# Swapping residues in a nanobody against UPF0235 protein SAMN05660330_00324

The target was the bacterial UPF0235 protein SAMN05660330_00324.

Target sequence: MPYLQSCKNGGVILELHVQPKASRTQISGLYGERLKVAVGSPPVDGKANKEIVSFFAKLLGVSKKNVEVVSGHKSRQKVVAVAGVAETAVRAQVKESMSCAG

Starting nanobody, numbered sequentially along the chain: QVQLQESGGGLVQAGGSLRLSCAASGSNIRIIWMGWYRQAPGKEREFVAGILERGGAYYADSVKGRFTISRDNAKNTVYLQMNSLKPEDTAVYYCAVLATDADPETVPVSSFKFYWGQGTQVTVSS

Computed backbone of the complex, before any changes:
């Protein structure tokens, strides 16, 4: 998975492509080598970053303080760090989310 | 390149405390994540604690409530406060960092690199 890097059980780094104007925040597939994530707000908006943080915290079962947008705060291309999760758990949750999206 | 310098290891009696430090140095490098691992004789290296740039911390179950990780971003330094030490905590402790040259305001090239320190010995006598 080119969009996912492991921190050796300390967490993961996720490389995202963000699409605006969705009715809900969700993983919506792949965009090149990035994980495609739909959000309601424009990618340049701080609300989009908060939506992404809340979404991954809930999906991965961690506190919001353990999820950070570390790059691309005003870009469609964002990088997110998640502490306190194993790479294998993240891979499973992402695969399940993409299966439901279709 | 990132250089890591650990300090603060040593010999301590059970129930005692130690504070480890690890300073990261390098030019044009942003440290996303900092952490501590340990390797006891005859065992695999295991995760101890990690901390994100904005302070989100995570701990192995075996050290929760006894160890506290913190970081000083101005000094690129991570600390591990180890309290209520047990003989089972005896190990070489390694600092590790995830670094990038990515700017928060731009789309990064995938240039995240994981760096290891040389390790510092912690010995807890019963």
């Amino acid at each position: 998975m080119p969009y996912l890097q492991s921190c050796k059980n300390g967490g993961v780094i996720l490389e995202l492509h963000v699409q605006p104007k969705a009715s809900r925040t969700q993983i919506s597939g792949l965009y090149g080598e990035r994980l495609k994530v739909a959000v309601g707000s424009p990618p340049v908006d701080g609300k989009a970053n908060k939506e992404i943080v809340s979404f991954f915290a809930k999906l991965l079962g961690v506190s919001k303080k353990n999820v950070e947008v570390v790059s691309g705060h005003k870009s469609r291309q964002k990088v997110v760090a998640v502490a306190g999760v194993a790479e294998t758990a993240v891979r499973a949750q992402v695969k399940e989310s993409m299966s439901c999206a279709g | 390149q990132v250089q890591l310098q650990e300090s603060g290891g040593g010999l301590v009696q059970a129930g005692g405390s130690l504070r480890l430090s690890c300073a990261a140095s390098g030019s044009n490098i942003r440290i996303i994540w900092m952490g501590w691992y340990r390797q006891a004789p005859g065992k695999e290296r295991e995760f101890v604690a990690g901390i994100l740039e904005r302070g989100g911390a995570y701990y192995a179950d075996s050290v929760k409530g006894r160890f506290t990780i913190s970081r000083d971003n101005a000094k690129n330094t991570v600390y591990l406060q180890m309290n209520s030490l047990k003989p089972e905590d005896t190990a070489v402790y390694y600092c590790a960092v995830l670094a990038t040259d990515a700017d928060p305001e731009t789309v990064p090239v995938s240039s995240f690199k994981f760096y290891w320190g040389q390790g510092t010995q912690v010995t807890v006598s019963s």

All structures and effects on binding described here were computed, not measured.

## 1. W33T and A96G

With W33T in CDR1 and A96G in CDR3, the predicted strength of binding grew. W33 had rested against target G10, whereas the small, polar T33 hydrogen-bonded to target N9. G96 added a backbone bond to N9, as did binder Y37 and Y58 through their side chains. This network around an exposed loop probably helped, though neither swap was tested alone. Both were kept.

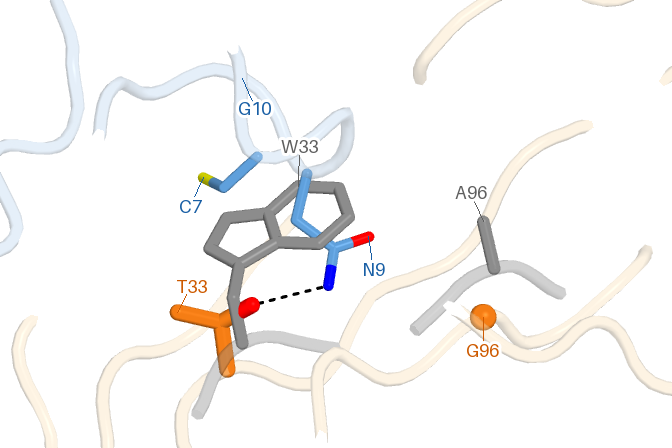
W33T and A96G near target C7, N9 and G10, with old side chains gray, new ones orange and target residues blue. Each close-up shows one of several predicted models, with close polar atoms joined by dashes; the text counts only contacts that most of the models share.

## 2. F114S

The binder bearing F114S in CDR3 was predicted to stick less well than the best design so far. The phenylalanine had covered target K8 and N9, but serine reached only K8. New hydrogen bonds elsewhere apparently did not make up for the lost coverage in this setting, and F114 stayed.

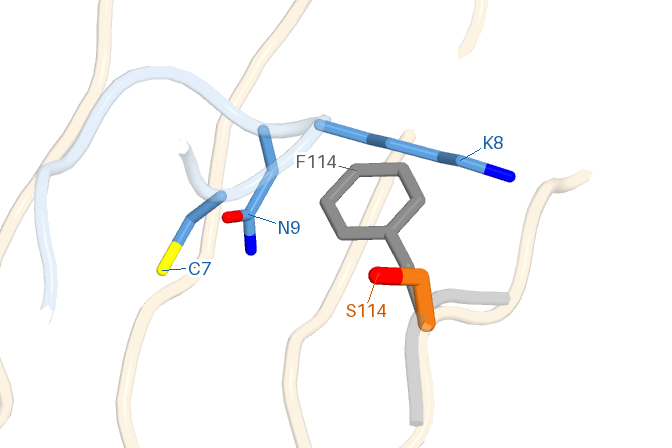
F114S beside target C7, K8 and N9.

## 3. D103G

For D103G in CDR3, the binding outlook was likely positive. Both residues only grazed target S71. Elsewhere, binder L98 gained contact with target C7, while binder Y37 lost its packing against target K8. These contacts offered no clear explanation, although glycine may have let the loop settle more easily. The swap was carried forward.

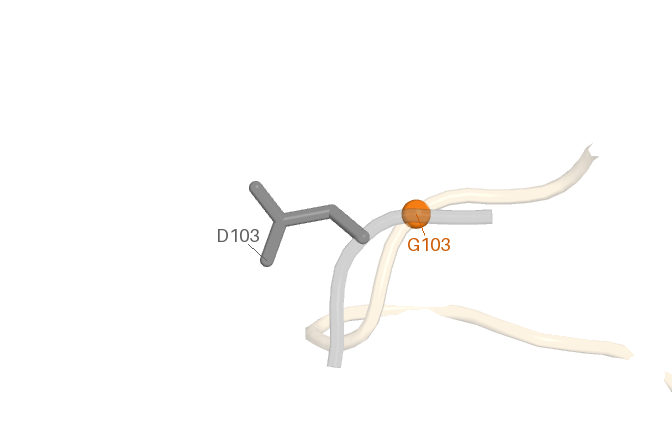
D103G, with no target residue close enough to draw.

## 4. Y58G, L98E and T106V

Combining Y58G in CDR2 with L98E and T106V in CDR3 strengthened predicted binding. Y58 had lain against target G10 and G84, and L98 against target C7 and I13. Their replacements made only faint contact, as did position 106 before and after.

Meanwhile, binder T33, Y37 and L52 gained packing against target C7, K8 and A81, respectively. Removing bulk may have let these neighbors sit closer, but no single swap could be credited. All three were kept.

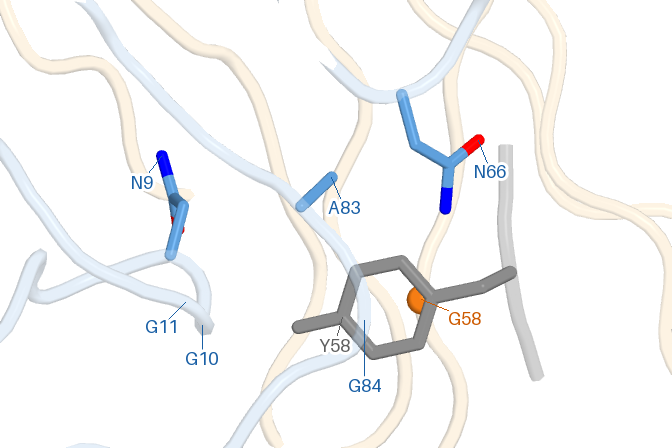
Y58G near target N9, G10, G11, N66, A83 and G84.

## 5. V107T

The mutant with V107T in CDR3 was expected to hold the target about as well as the best design so far. Threonine preserved the backbone hydrogen bond to target S71 and added another through its hydroxyl. An exposed bond often just replaces one to water, which may explain the indifference. V107 stayed.

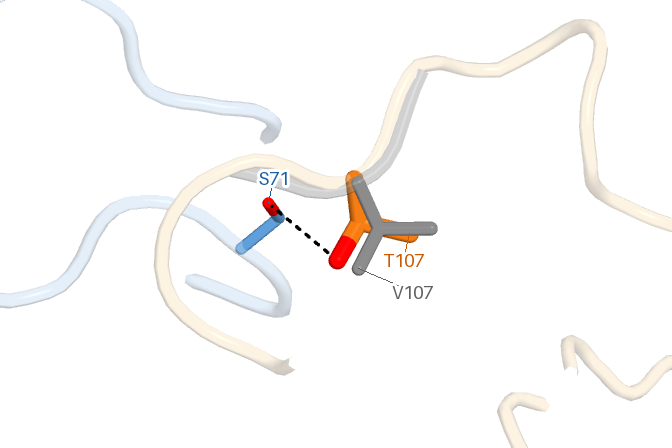
V107T beside target S71.

## 6. L52K

For L52K in CDR2, the predicted outlook was strongly negative. Leucine had nestled among target N66, E68, A81 and A83, but the lysine mutant could not be placed reliably on the target. Burying a charge against the two alanines was plausibly too costly, even with acidic E68 nearby. L52 was retained.

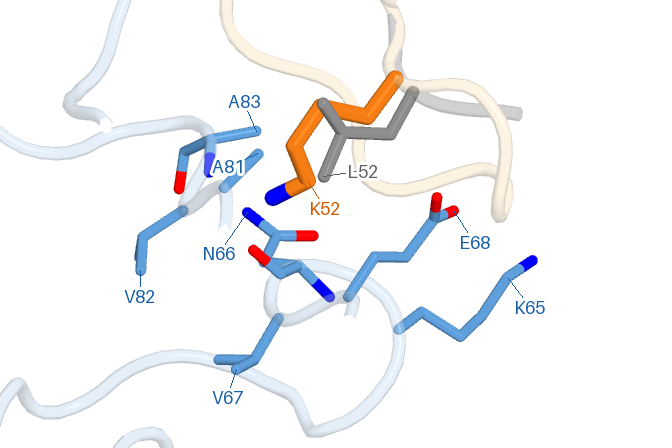
L52K, laid onto the earlier design's pose, among target K65, N66, V67, E68, A81, V82 and A83.

## 7. L52W, G58A and F114M

With L52W, G58A and F114M together, computed binding weakened sharply. Tryptophan spread beyond the leucine's site to target C7, N9, G10 and G11, A58 met target G10, and M114 touched target K8 but not N9. Binder T33 and A57 lost their backbone bonds to target N9 and N66, respectively. The large ring may have crowded the interface, though the other swaps could share the blame. None was kept.

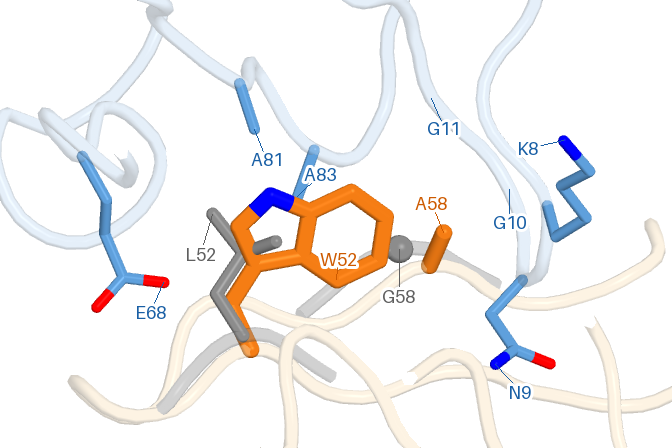
L52W and G58A near target K8, N9, G10, G11, E68, A81 and A83.

## 8. E53D, G56A and F114Y

The binder carrying E53D and G56A in CDR2, plus F114Y, was predicted to stick far less well than the best design so far. D53 still put a negative charge near target E68 and lacked the backbone bond that E53 had made to it. Y114 added a hydrogen bond to target N9.

A56 pressed against target N66, which G56 had only brushed, and binder L52 and A57 both lost their hold on that residue. Disturbing CDR2 seemed the likelier cause, and the mutant was dropped.

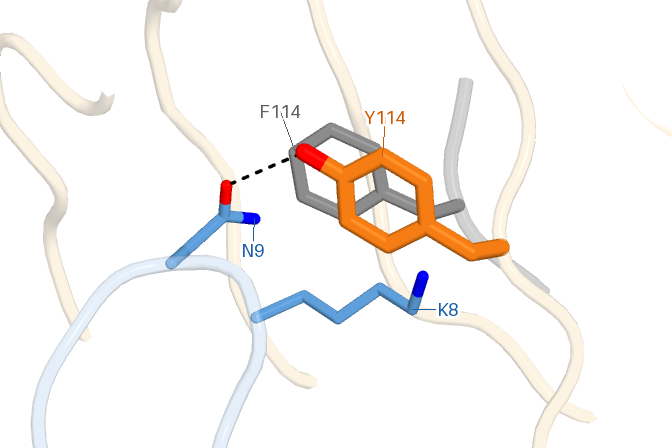
F114Y beside target K8 and N9.

## 9. R54G and G96H

The modelled binding outlook for R54G in CDR2 with G96H was very poor. G54 kept the backbone bond to target E68 but lost the arginine's packing there, along with a positive charge beside that acid. H96 touched target C7 in place of the glycine's bond to target N9. Either change could have been costly, and both were discarded.

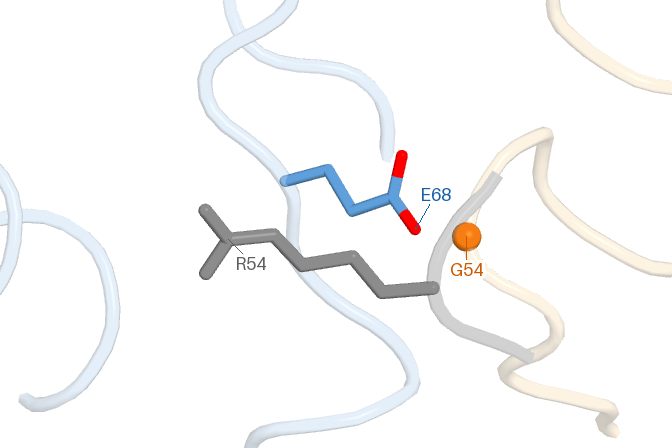
R54G beside target E68.

## 10. R54K and G56S

For the mutant with R54K and G56S, predicted binding strength fell steeply. Lysine preserved the arginine's contacts with target E68. S56 hydrogen-bonded to target N66, but binder L52 and A57 again lost their contacts there, as they had with A56. That repetition cast suspicion on position 56. Neither swap was kept.

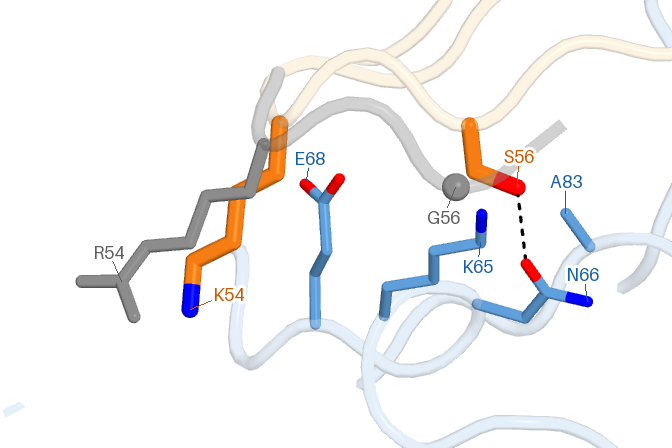
G56S and R54K near target K65, N66, E68 and A83.

## 11. G55H, E98W and V106L

With G55H in CDR2, E98W and V106L, the binder was expected to hold the target much more weakly than the best design so far. The original residues had only skimmed the surface: G55 by target K65 and E68, E98 by C7, N9 and I13, and V106 around S71. Their larger replacements may not have fitted, but no dependable pose emerged to show why. The mutant was set aside.

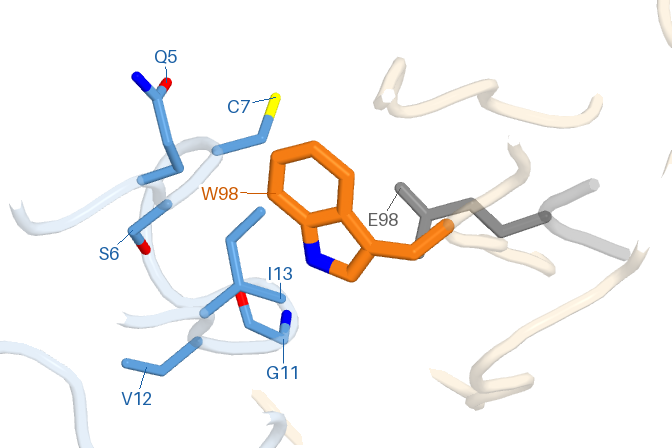
E98W near target Q5, S6, C7, G11, V12 and I13.

## 12. T33Y and V106L

For T33Y with V106L, the computed outlook was distinctly unfavorable, and by a wide margin. Tyrosine gave up the threonine's contacts with target C7 and N9 and lay against G11 and A83, while L106 only brushed target G72. The whole pose shifted, and binder Y37 and F47 lost contact with target K8 and N9, respectively. Like the original tryptophan, tyrosine may have been too bulky at position 33. Both swaps were dropped.

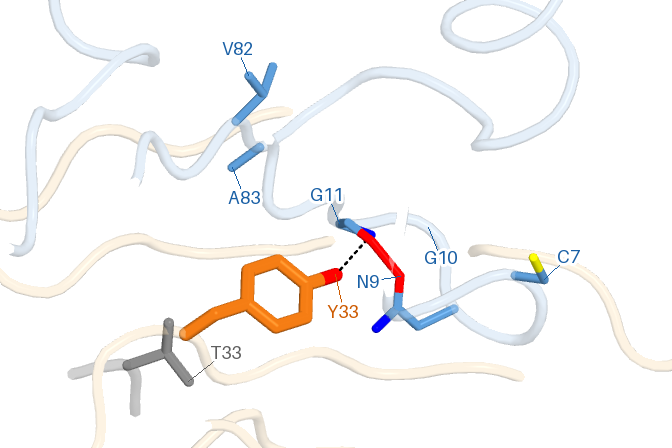
T33Y near target C7, N9, G10, G11, V82 and A83.

## 13. P104A and F114S

Pairing P104A in CDR3 with F114S raised the predicted strength of binding. Neither proline nor alanine at 104 made lasting contact. S114 traded the phenylalanine's packing for a hydrogen bond to target K8, and binder E98 gained a bond to that residue's backbone and contact with target C7. Binder T33 and G96 lost their bonds to target N9.

F114S alone had lowered predicted binding in mutant 2, so its value apparently depended on context, perhaps on the since-acquired E98 or on a CDR3 loosened by P104A. Both swaps were carried forward.

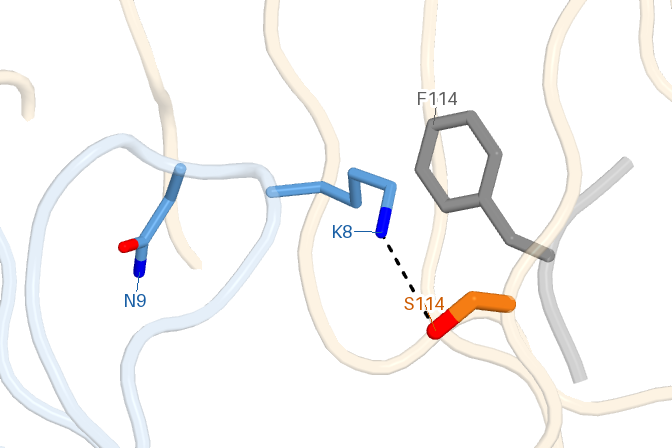
F114S beside target K8 and N9.

## 14. I31V, D101P and K113Y

The binder bearing I31V in CDR1, with D101P and K113Y in CDR3, was predicted to stick about as well as the best design so far. None of these positions touched the target consistently, before or after, which probably explained their tolerance. The swaps were not adopted.

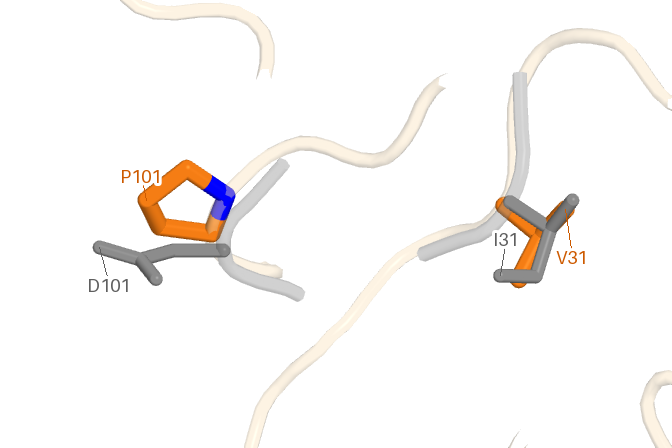
I31V and D101P, with no target residue close enough to draw.

## 15. S111D

The binding outlook for S111D in CDR3 was likely neutral. Like the serine, the aspartate had no regular partner on the target, so its charge seemed to matter little. S111 stayed.

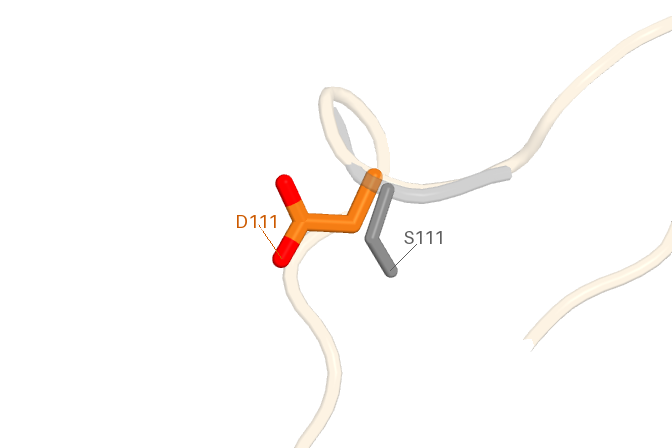
S111D, with no target residue close enough to draw.

## 16. G56S

With G56S alone, predicted binding dropped sharply. Serine again bonded to target N66, while binder L52 lost its packing there and binder A57 its backbone bond. This swap could therefore have accounted for mutant 10 without R54K. Even a small side chain seemed to displace more valuable contacts, and G56 was retained.

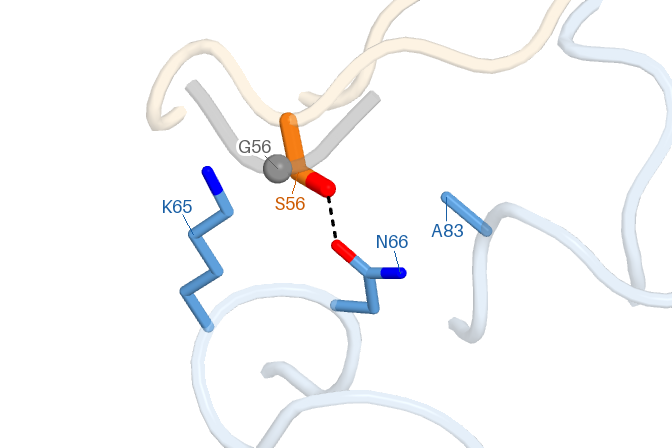
G56S near target K65, N66 and A83.

## The resulting design

The best design overall was mutant 13, carrying W33T, Y58G, A96G, L98E, D103G, P104A, T106V and F114S. It was predicted to bind far better than the starting nanobody, with a confidently modelled interface.

Final sequence: QVQLQESGGGLVQAGGSLRLSCAASGSNIRIITMGWYRQAPGKEREFVAGILERGGAGYADSVKGRFTISRDNAKNTVYLQMNSLKPEDTAVYYCGVEATDAGAEVVPVSSFKSYWGQGTQVTVSS

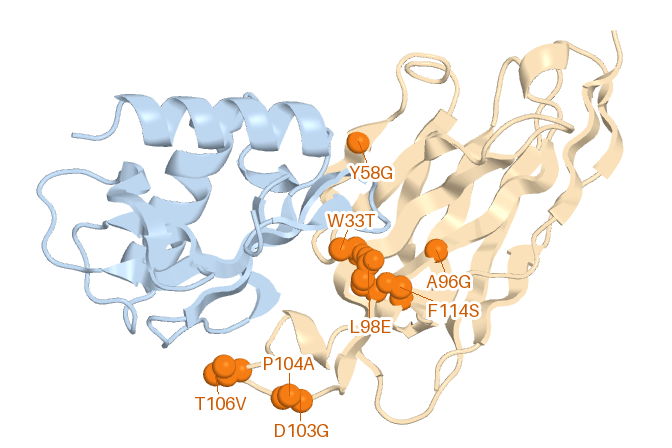
The final complex, with the target pale blue, the binder pale orange and side chains that differ from the start as orange spheres.

## What this target wants from a binder

Around the target's C7–G10 stretch, the predictions favored small binder residues at 33, 58 and 96, with the framework aromatics Y37, F47 and W116 supplying packing. Target K8 suited polar partners: a salt bridge from binder E98 and, in that context, a hydrogen bond from binder S114.

On the target's strands, the favored design used medium-sized or aromatic hydrophobes: binder L52 against A81–A83, I32 against V70, and V109 and F112 against I13 and V79. Binder R54 lay along target E68, and binder R30, A57 and V107 hydrogen-bonded to target V70, N66 and S71, respectively.

The predictions argued most directly against lysine at binder position 52 and for keeping glycine at 56. Bulky rings at 33, 52, 96 and 98 also looked unfavorable, though they were tested only in combinations. An added hydrogen bond did not guarantee better predicted binding, especially when it displaced existing contacts.